Designing a nanobody against ribosomal protein bS16

The target is small ribosomal subunit protein bS16 from the Parcubacteria group.

Target sequence: MLTIRLQRVGRANDPNFRVVVVESKRAPRSGSFIEVLGSYNPRGKRTIQLKENRIRHWISHGAQTSATVHNLLVDAKIIEGKKRPV

Starting nanobody, numbered sequentially along the chain: QVQLQESGGGLVQAGGSLTLSCAVSGLTFSSLDMGWFRQAPGKEREFVAAINRILSVTYYTDSVKGRFTISRDNAKNTVFLQMNSLKPEDTAVYYCAANTKFTEVDYSREEAYPYWGQGTQVTVSS

Modelled complex:
Amino acid sequence: MLTIRLQRVGRANDPNFRVVVVESKRAPRSGSFIEVLGSYNPRGKRTIQLKENRIRHWISHGAQTSATVHNLLVDAKIIEGKKRPV
Amino acid sequence: QVQLQESGGGLVQAGGSLTLSCAVSGLTFSSLDMGWFRQAPGKEREFVAAINRILSVTYYTDSVKGRFTISRDNAKNTVFLQMNSLKPEDTAVYYCAANTKFTEVDYSREEAYPYWGQGTQVTVSS
């Protein structure tokens, strides 16, 4: 099963995140992913970058989204729907 | 009709604690980044703390780090500011603010927040 989720990267005191598509049957902590679909840097100014066309591609091919990513995509107007509890 | 309503302010002795609350209506709370600002008499309003909508990552101005904790409860549409080890210099009107912008946000700037509460007074006596 393909899943789009946030992956924490960077140092323990300096977290950054990537939006990635992964095979959910594998170990989630291995750092293994198929493609980077965006970034989220919460330090200082918050920045969010999303590769909209790549995200739509993977969703159209059956990728699921974590609740956090689903809500992010609704806010970004990349998908429609109600926000999910997180 | 958007409303941000602060509560929990009051008079407290130095070293004491207060919890501020801000209830939000008229917006989808889980789509908001929330902030607290304060304005002391005769001074410009300054950033205190923020909590974003994504993984609830928090930010603090240096003078409150370790003493103040911002948190949110999406089920109650409420953001909180726990203030511990209060000092007389913390005396101010505290404002809750909400940001709906998605992409790039400078949380420390008032311009990032289109929605504001009316403020609640916090007075710390020496």
């Amino acid at each position: 099963m393909l899943t789009i989720r946030l992956q924490r990267v960077g140092r323990a005191n300096d977290p950054n995140f990537r939006v990635v598509v992964v095979e959910s049957k594998r170990a989630p902590r291995s750092g293994s992913f198929i493609e980077v679909l965006g970034s989220y840097n919460p330090r200082g100014k918050r920045t969010i970058q999303l590769k909209e066309n790549r995200i739509r591609h993977w969703i159209s091919h059956g990728a699921q989204t974590s609740a956090t990513v689903h809500n992010l995509l609704v806010d970004a107007k990349i998908i429609e729907g109600k926000k999910r509890p997180v | 009709q958007v409303q941000l309503q602060e509560s929990g302010g009051g008079l407290v002795q130095a070293g004491g604690s207060l919890t501020l609350s801000c209830a939000v209506s008229g917006l989808t709370f889980s789509s908001l980044d929330m902030g607290w600002f304060r304005q002391a008499p005769g001074k410009e309003r300054e950033f205190v703390a923020a909590i974003n909508r994504i993984l609830s990552v928090t930010y603090y101005t240096d003078s409150v780090k370790g003493r103040f904790t911002i948190s949110r409860d999406n089920a109650k549409n409420t953001v909180f500011l726990q203030m511990n080890s209060l000092k007389p210099e913390d005396t101010a009107v505290y404002y809750c603010a909400a940001n709906t912008k998605f992409t790039e946000v400078d949380y420390s700037r008032e311009e990032a927040y289109p929605y504001w509460g009316q403020g609640t007074q916090v007075t710390v006596s020496s």

Every structure and outcome here comes from prediction, and none is measured.

Round 1. Problem: Binder Ser30, in CDR1, hydrogen-bonds to target Lys83, while Thr103, in CDR3, grazes target Arg46, Thr47 and Ile48. Is p.Ser30Arg + p.Thr103Val likely to gain or lose affinity? Solution: Likely to lose a great deal, with no reliable pose. Arginine may be repelled by target Lys83, but neither swap is isolated.

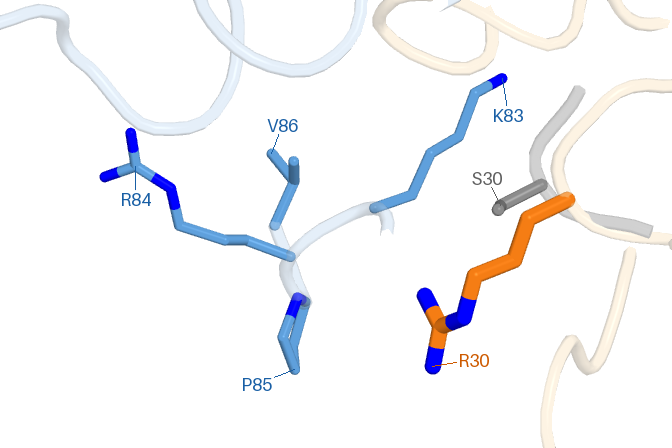
The p.Ser30Arg swap, old side chain gray and new orange, with target Lys83 to Val86 in blue. The close-ups each come from a single predicted structure, whose polar contacts are dashed; the description keeps to bonds found in a majority of the models.

Round 2. Problem: Binder Glu104, in CDR3, rests against target Thr47. Is p.Glu104Phe deleterious to predicted binding? Solution: Yes, severely. No convincing complex forms, perhaps because an acid suits the nearby target Lys45 and Arg46 better than a bulky ring does.

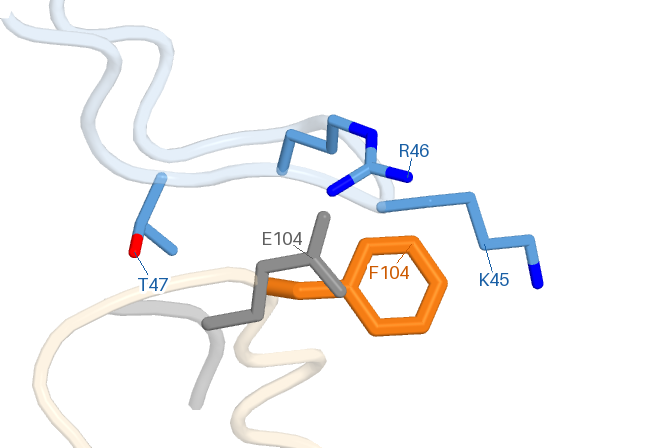
The p.Glu104Phe swap beside target Lys45, Arg46 and Thr47.

Round 3. Problem: Binder Thr103 and Glu104 lie by target Thr47, and binder Val105 pairs backbones with target Arg46. Weaker or stronger with p.Thr103His + p.Glu104Leu + p.Val105Leu? Solution: Predicted to be much weaker, with uncertain placement. Together the swaps may disturb the loop's fit along the target strand.

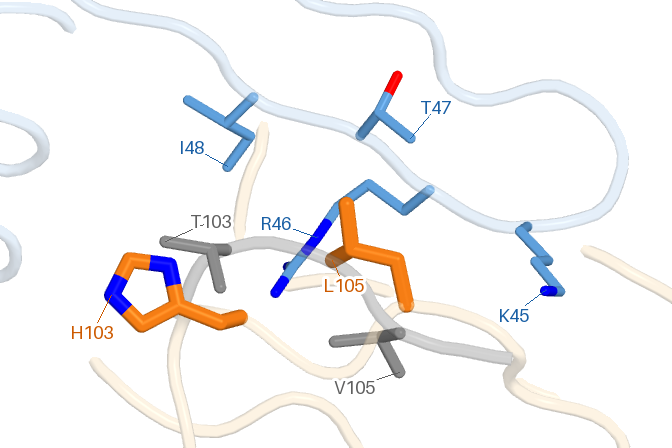
The p.Thr103His + p.Val105Leu swaps overlaid on the earlier pose, with target Lys45 to Ile48.

Round 4. Problem: Binder Ser30 hydrogen-bonds to target Lys83 through both backbone and side chain. Should p.Ser30Ala gain or lose affinity? Solution: A large loss is predicted, and the pose becomes unreliable. Alanine removes the hydroxyl and probably offers too little packing to compensate.

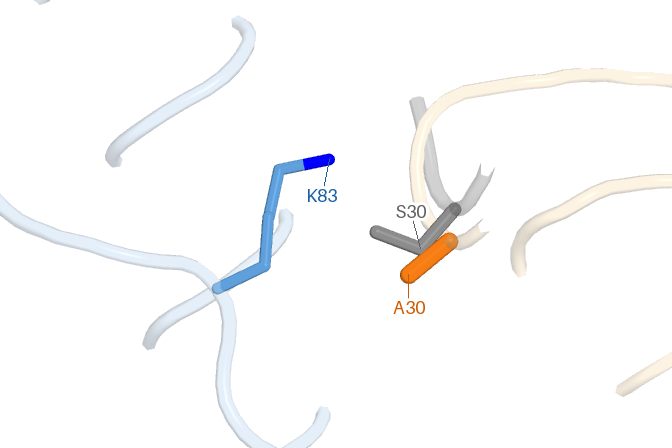
The p.Ser30Ala swap beside target Lys83.

Round 5. Problem: Binder Tyr107, in CDR3, leans on and hydrogen-bonds to target Arg46. Does p.Tyr107Leu harm predicted binding? Solution: No, it helps, and this variant becomes the working design. Leucine only brushes target Gly44 and Arg46. Binder Asn52 gains a hydrogen bond to that arginine, while binder Tyr59 and Phe102 let go of target Pro42 and Leu50, respectively. These mixed changes do not clearly explain the gain.

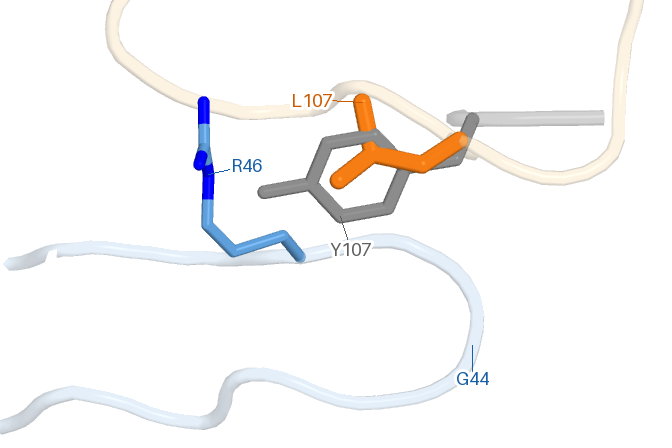
The p.Tyr107Leu swap near target Gly44 and Arg46.

Round 6. Problem: Binder Asn52, in CDR2, hydrogen-bonds to target Tyr40 and Arg46, and binder Thr103 now touches target Ile48 and bonds to its backbone. Weaker or stronger with p.Asn52Ser + p.Thr103Ile? Solution: Weaker, as modelled. Serine keeps both partners, but isoleucine drops the backbone bond. That may contribute, as may lost hydrogen bonds from CDR1 to target Lys83 and Asp75.

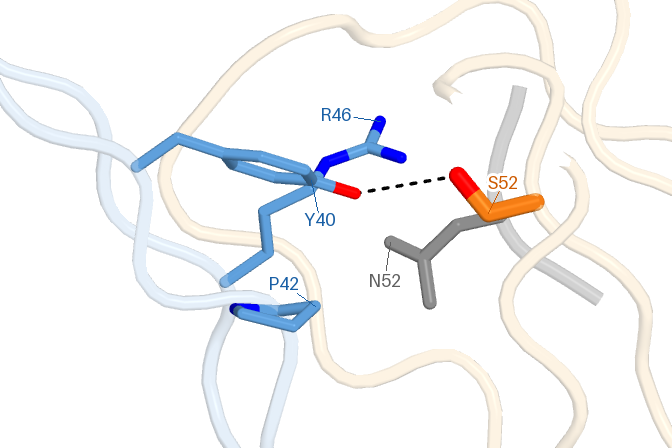
The p.Asn52Ser swap with target Tyr40, Pro42 and Arg46.

Round 7. Problem: Binder Ser30 bonds to target Lys83, and the backbone of CDR2's Thr58 to target Arg43. CDR3's Phe102 nestles among target Ile48, Leu72, Asp75 and Ala76. Is affinity likely to rise or fall with p.Ser30Pro + p.Thr58Phe + p.Phe102Leu? Solution: Likely to fall sharply, without a trustworthy pose. Proline may distort CDR1, or leucine may underfill the ring's site.

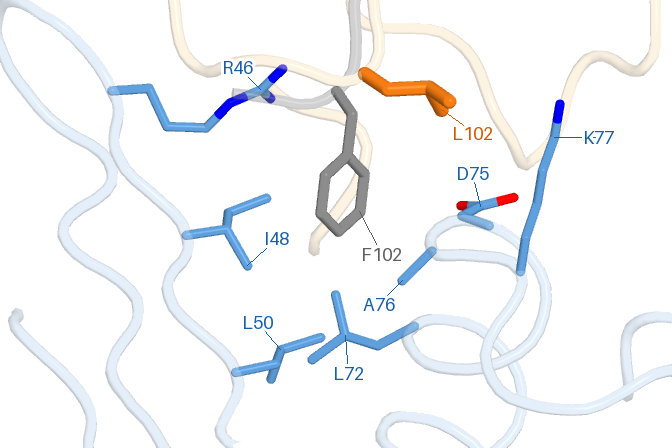
The p.Phe102Leu swap overlaid on the earlier pose, with target Ile48, Leu72 and Ala76.

Round 8. Problem: Binder Arg53, in CDR2, forms a salt bridge with target Asp75 but sits near the like-charged target Arg46. Binder Thr103 contacts target Ile48, and binder Glu104 meets target Lys45 and Arg46. Is p.Arg53Asp + p.Thr103Ala + p.Glu104Tyr deleterious? Solution: Yes, strongly so in the prediction, which finds no settled arrangement. An acid facing target Asp75 is one plausible cause, and a ring at binder position 104 another.

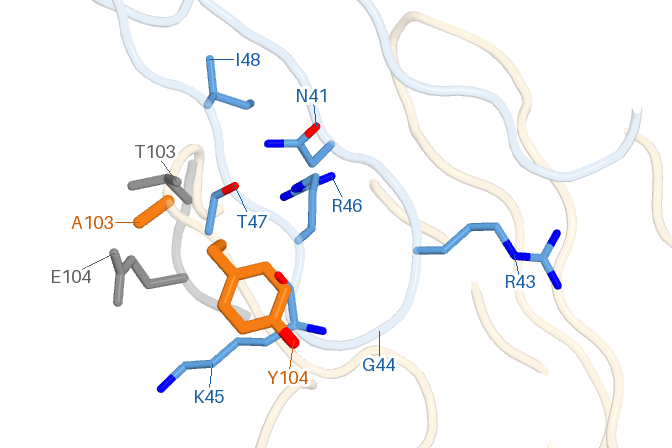
The p.Thr103Ala + p.Glu104Tyr swaps overlaid on the earlier pose, with target Lys45 to Ile48.

Round 9. Problem: Binder Leu55, in CDR2, lies against target Leu6, Phe17 and Thr68, while CDR3's Asp106 skims target Gly44 and Lys45. Weaker or stronger with p.Leu55Tyr + p.Asp106Gln? Solution: Computed to be far weaker, with no dependable pose. Tyrosine may be too large and polar for this mostly hydrophobic patch, though the lost acid could also matter.

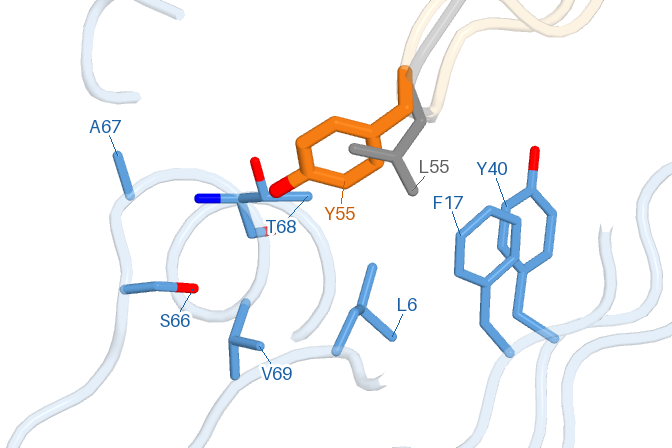
The p.Leu55Tyr swap overlaid on the earlier pose, with target Leu6, Phe17 and Thr68.

Round 10. Problem: Binder Ser30 bonds to target Lys83. CDR2's Ile54 sits among target Tyr40, Ile48 and Leu72, its backbone bonding to the tyrosine. Should p.Ser30Arg + p.Ile54Pro gain or lose affinity? Solution: A steep loss is expected, and placement is doubtful. Proline lacks an amide hydrogen and may reshape CDR2, while arginine again brings positive charge near target Lys83.

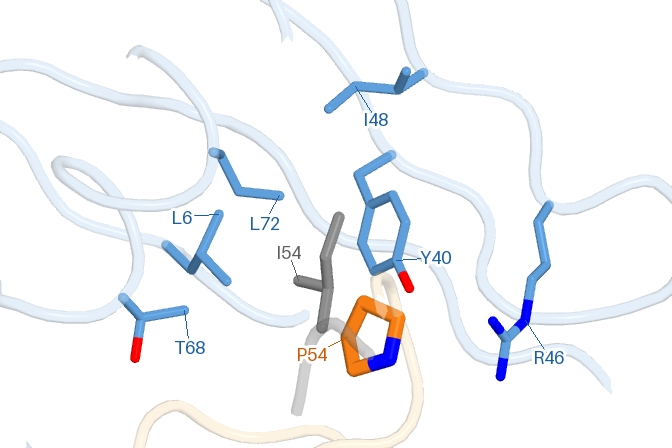
The p.Ile54Pro swap among target Tyr40, Ile48 and Leu72.

Round 11. Problem: Binder Ser30 bonds to target Lys83, CDR2's Val57 touches target Phe17 and Pro42, and binder Thr103 holds target Ile48. Does p.Ser30Met + p.Val57Tyr + p.Thr103Trp harm predicted binding? Solution: No, it helps greatly, and all three swaps enter the working design. Methionine keeps the backbone bond and lies along target Lys83 and Pro85. Tyrosine adds contact with target Pro15. Tryptophan pairs backbones with target Ile48 and extends the packing to target Leu50 and Ala76. Burying more nonpolar surface probably helps, but no single swap can take the credit.

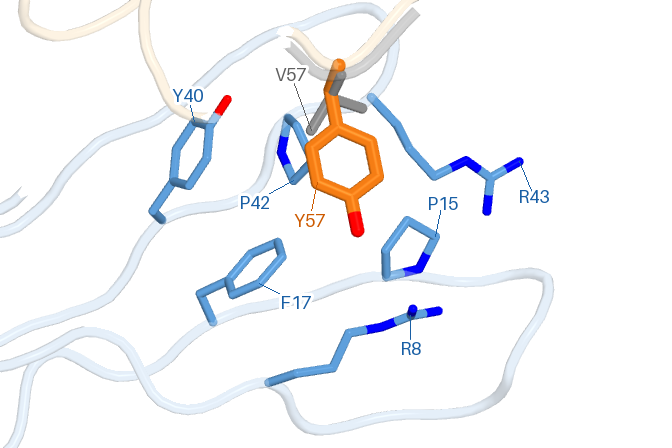
The p.Val57Tyr swap with target Pro15, Phe17 and Pro42.

Round 12. Problem: Binder Asn52 hydrogen-bonds to target Tyr40, Arg46 and the Pro42 backbone, and binder Tyr57 covers target Pro15, Phe17 and Pro42. Weaker or stronger with p.Asn52Asp + p.Tyr57Val? Solution: Predicted to be stronger, so both are carried forward. Aspartate keeps the bond to target Tyr40 and forms a salt bridge with target Arg46, while the restored valine touches only target Pro42. The charge pairing plausibly outweighs the lost packing, although the swaps are not tested separately.

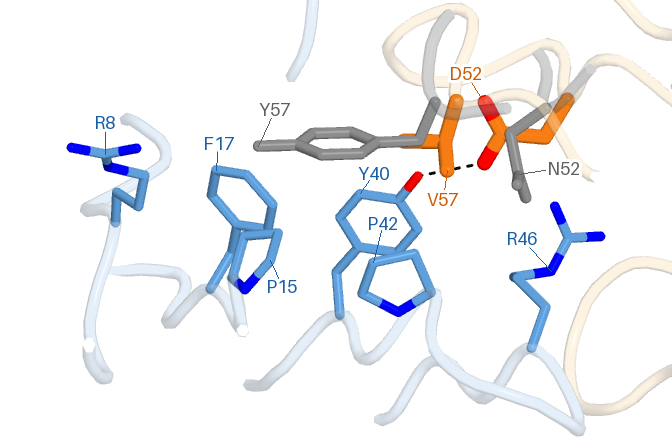
The p.Asn52Asp + p.Tyr57Val swaps with target Phe17, Tyr40, Pro42 and Arg46.

Round 13. Problem: Binder Ile54 fits among target Tyr40, Arg46, Ile48 and Leu72, and binder Glu104 rests on target Lys45. Is p.Ile54Phe + p.Glu104Tyr likely to gain or lose affinity? Solution: Likely to lose heavily. Phenylalanine trades target Arg46 for Asp75, and tyrosine touches target Lys45 and Thr47. These contacts explain little, though round 2 also disfavors a ring at binder position 104.

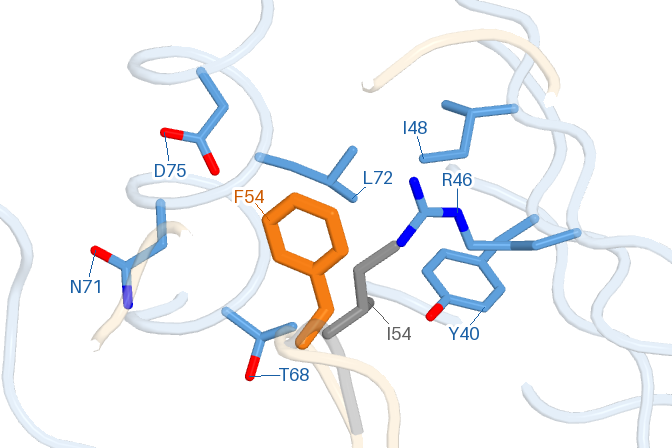
The p.Ile54Phe swap among target Tyr40, Ile48, Leu72 and Asp75.

Round 14. Problem: Binder Met30 contacts target Lys83, binder Trp103 spans target Ile48, Leu50 and Ala76, and binder Glu104 meets target Lys45. Is p.Met30Ser + p.Trp103Ile + p.Glu104Phe deleterious to predicted binding? Solution: Yes, badly, leaving no credible pose. The smaller residues probably surrender packing, and p.Glu104Phe is already unfavorable alone in round 2.

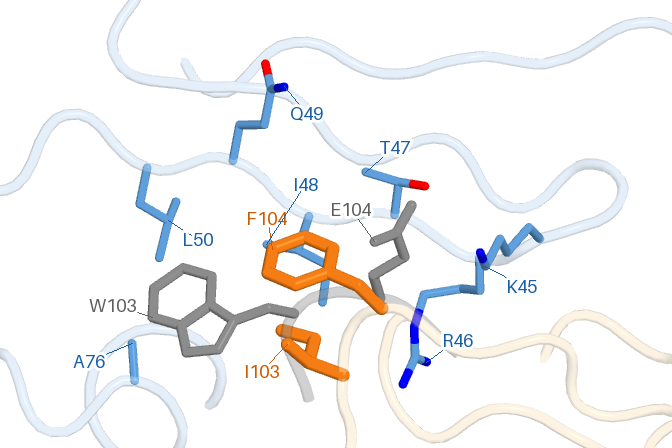
The p.Trp103Ile + p.Glu104Phe swaps overlaid on the earlier pose, with target Lys45, Ile48 and Leu50.

Round 15. Problem: Binder Asp33, in CDR1, forms a salt bridge with target Arg46. Binder Leu55 touches target Leu6, Phe17 and Tyr40, and binder Phe102 sits by target Ile48 and Leu72. Weaker or stronger with p.Asp33Ser + p.Leu55Tyr + p.Phe102Ile? Solution: Far weaker in the prediction, with the pose unresolved. Removing a charge pair while reshaping hydrophobic contacts may be too disruptive.

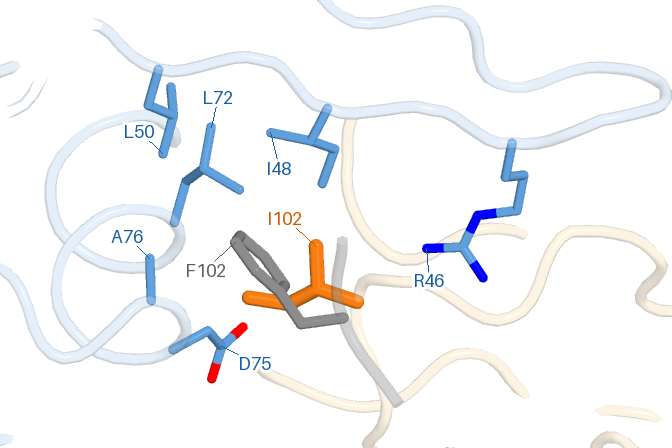
The p.Phe102Ile swap among target Ile48, Leu72 and Ala76.

Round 16. Problem: Binder Trp103 covers target Ile48, Leu50 and Ala76, and binder Glu104 touches target Lys45. Should affinity rise or fall with p.Trp103Leu + p.Glu104Asn? Solution: It is expected to fall. Leucine scarcely reaches target Ile48, while asparagine bonds to that residue's backbone and touches target Thr47. The new bond apparently cannot make up for losing the broad ring and the charge.

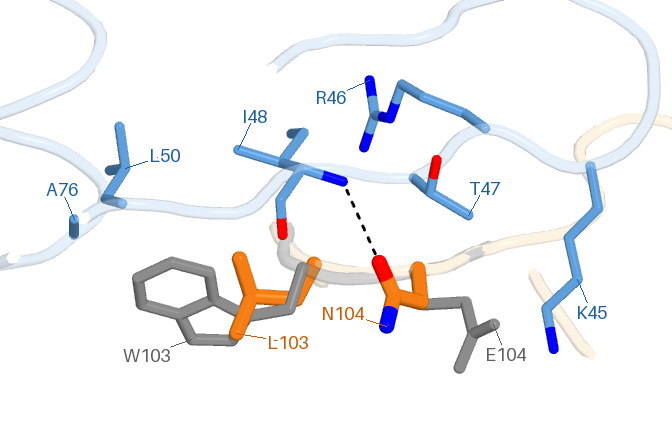
The p.Trp103Leu + p.Glu104Asn swaps with target Thr47, Ile48, Leu50 and Ala76.

Round 17. Problem: Binder Met30 lies on target Lys83, and binder Phe102 among target Ile48, Leu72, Asp75 and Ala76. Does p.Met30Tyr + p.Phe102Leu harm predicted binding? Solution: Yes, greatly. Tyrosine stretches along target Lys83 to Val86 and leucine keeps the ring's partners, but binder Asp52 loses its salt bridge and binder Ile54 leaves target Leu72. The binder may shift, gaining contact at the edge at the center's expense.

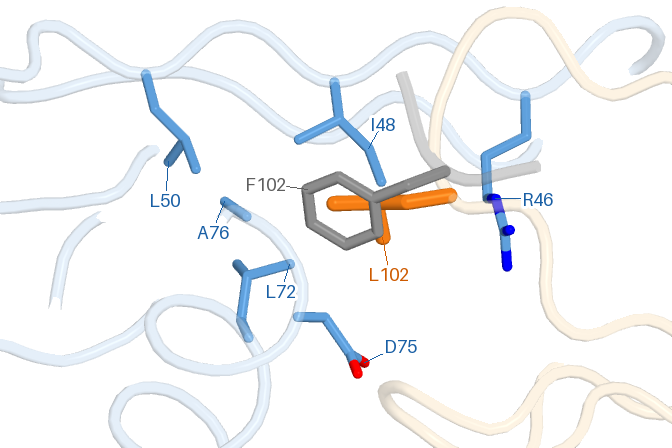
The p.Phe102Leu swap among target Ile48, Leu72, Asp75 and Ala76.

Round 18. Problem: Binder Lys101, in CDR3, hydrogen-bonds through its backbone to target Arg46. Weaker or stronger with p.Lys101Asn? Solution: Neither; predicted binding is about the same, and the working design keeps lysine. Asparagine makes the same backbone bond, suggesting that the side chain matters little.

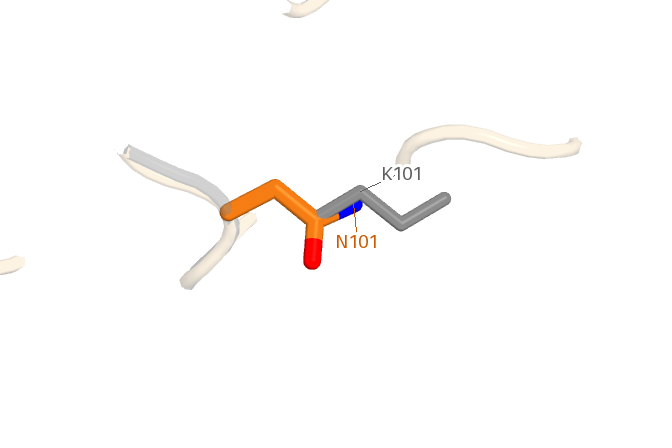
The p.Lys101Asn swap, with no target residue close enough to draw.

Round 19. Problem: Binder Asp33 pairs with target Arg46, and binder Leu55 rests on target Leu6, Phe17 and Tyr40. Is p.Asp33Trp + p.Leu55Ser likely to gain or lose affinity? Solution: Likely to lose a lot, with no reliable placement. Tryptophan cannot form the salt bridge and serine offers little hydrophobic surface, so either could be responsible.

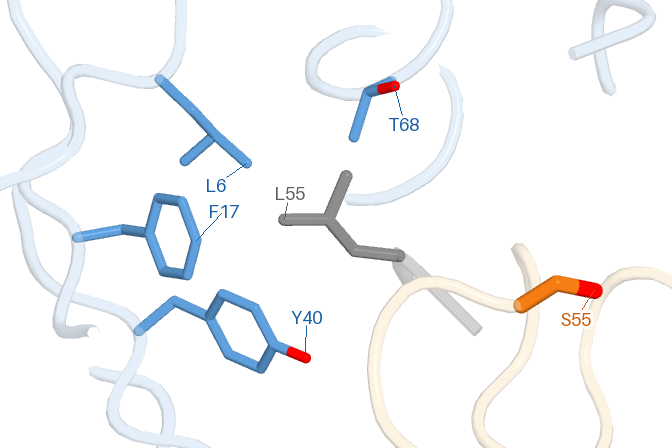
The p.Leu55Ser swap overlaid on the earlier pose, with target Leu6, Phe17 and Tyr40.

The best design overall comes from round 12 and is predicted to bind far better than the start. It carries p.Ser30Met + p.Asn52Asp + p.Thr103Trp + p.Tyr107Leu.

Final sequence: QVQLQESGGGLVQAGGSLTLSCAVSGLTFMSLDMGWFRQAPGKEREFVAAIDRILSVTYYTDSVKGRFTISRDNAKNTVFLQMNSLKPEDTAVYYCAANTKFWEVDLSREEAYPYWGQGTQVTVSS

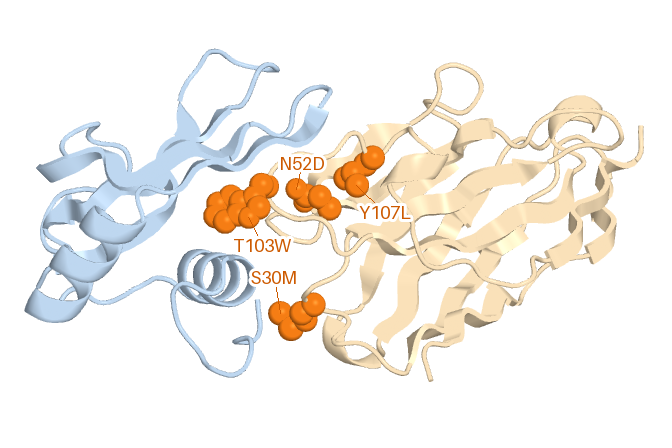
The final complex, target pale blue and binder pale orange, with side chains that differ from the start as orange spheres.

The predictions favor a binder that surrounds target Arg46 with the acids Asp33 and Asp52 and with backbone bonds from CDR3, while binder Ser31 and Arg53 engage target Asp75. They also favor well-fitted hydrophobic side chains: binder Ile54 and Phe102 against target Ile48 and Leu72, binder Leu55 against target Leu6 and Phe17, and a broad ring at binder position 103 reaching target Leu50 and Ala76. Binder position 30 appears to need a side chain that bonds to or lies along target Lys83, and leucine is preferred to tyrosine at 107.

Single swaps argue against alanine at binder position 30 and phenylalanine at 104. Combined swaps argue, less directly, against proline at 30 or 54, removing the charged partners of target Arg46 and Asp75, and replacing binder Ile54, Leu55, Phe102 or Trp103.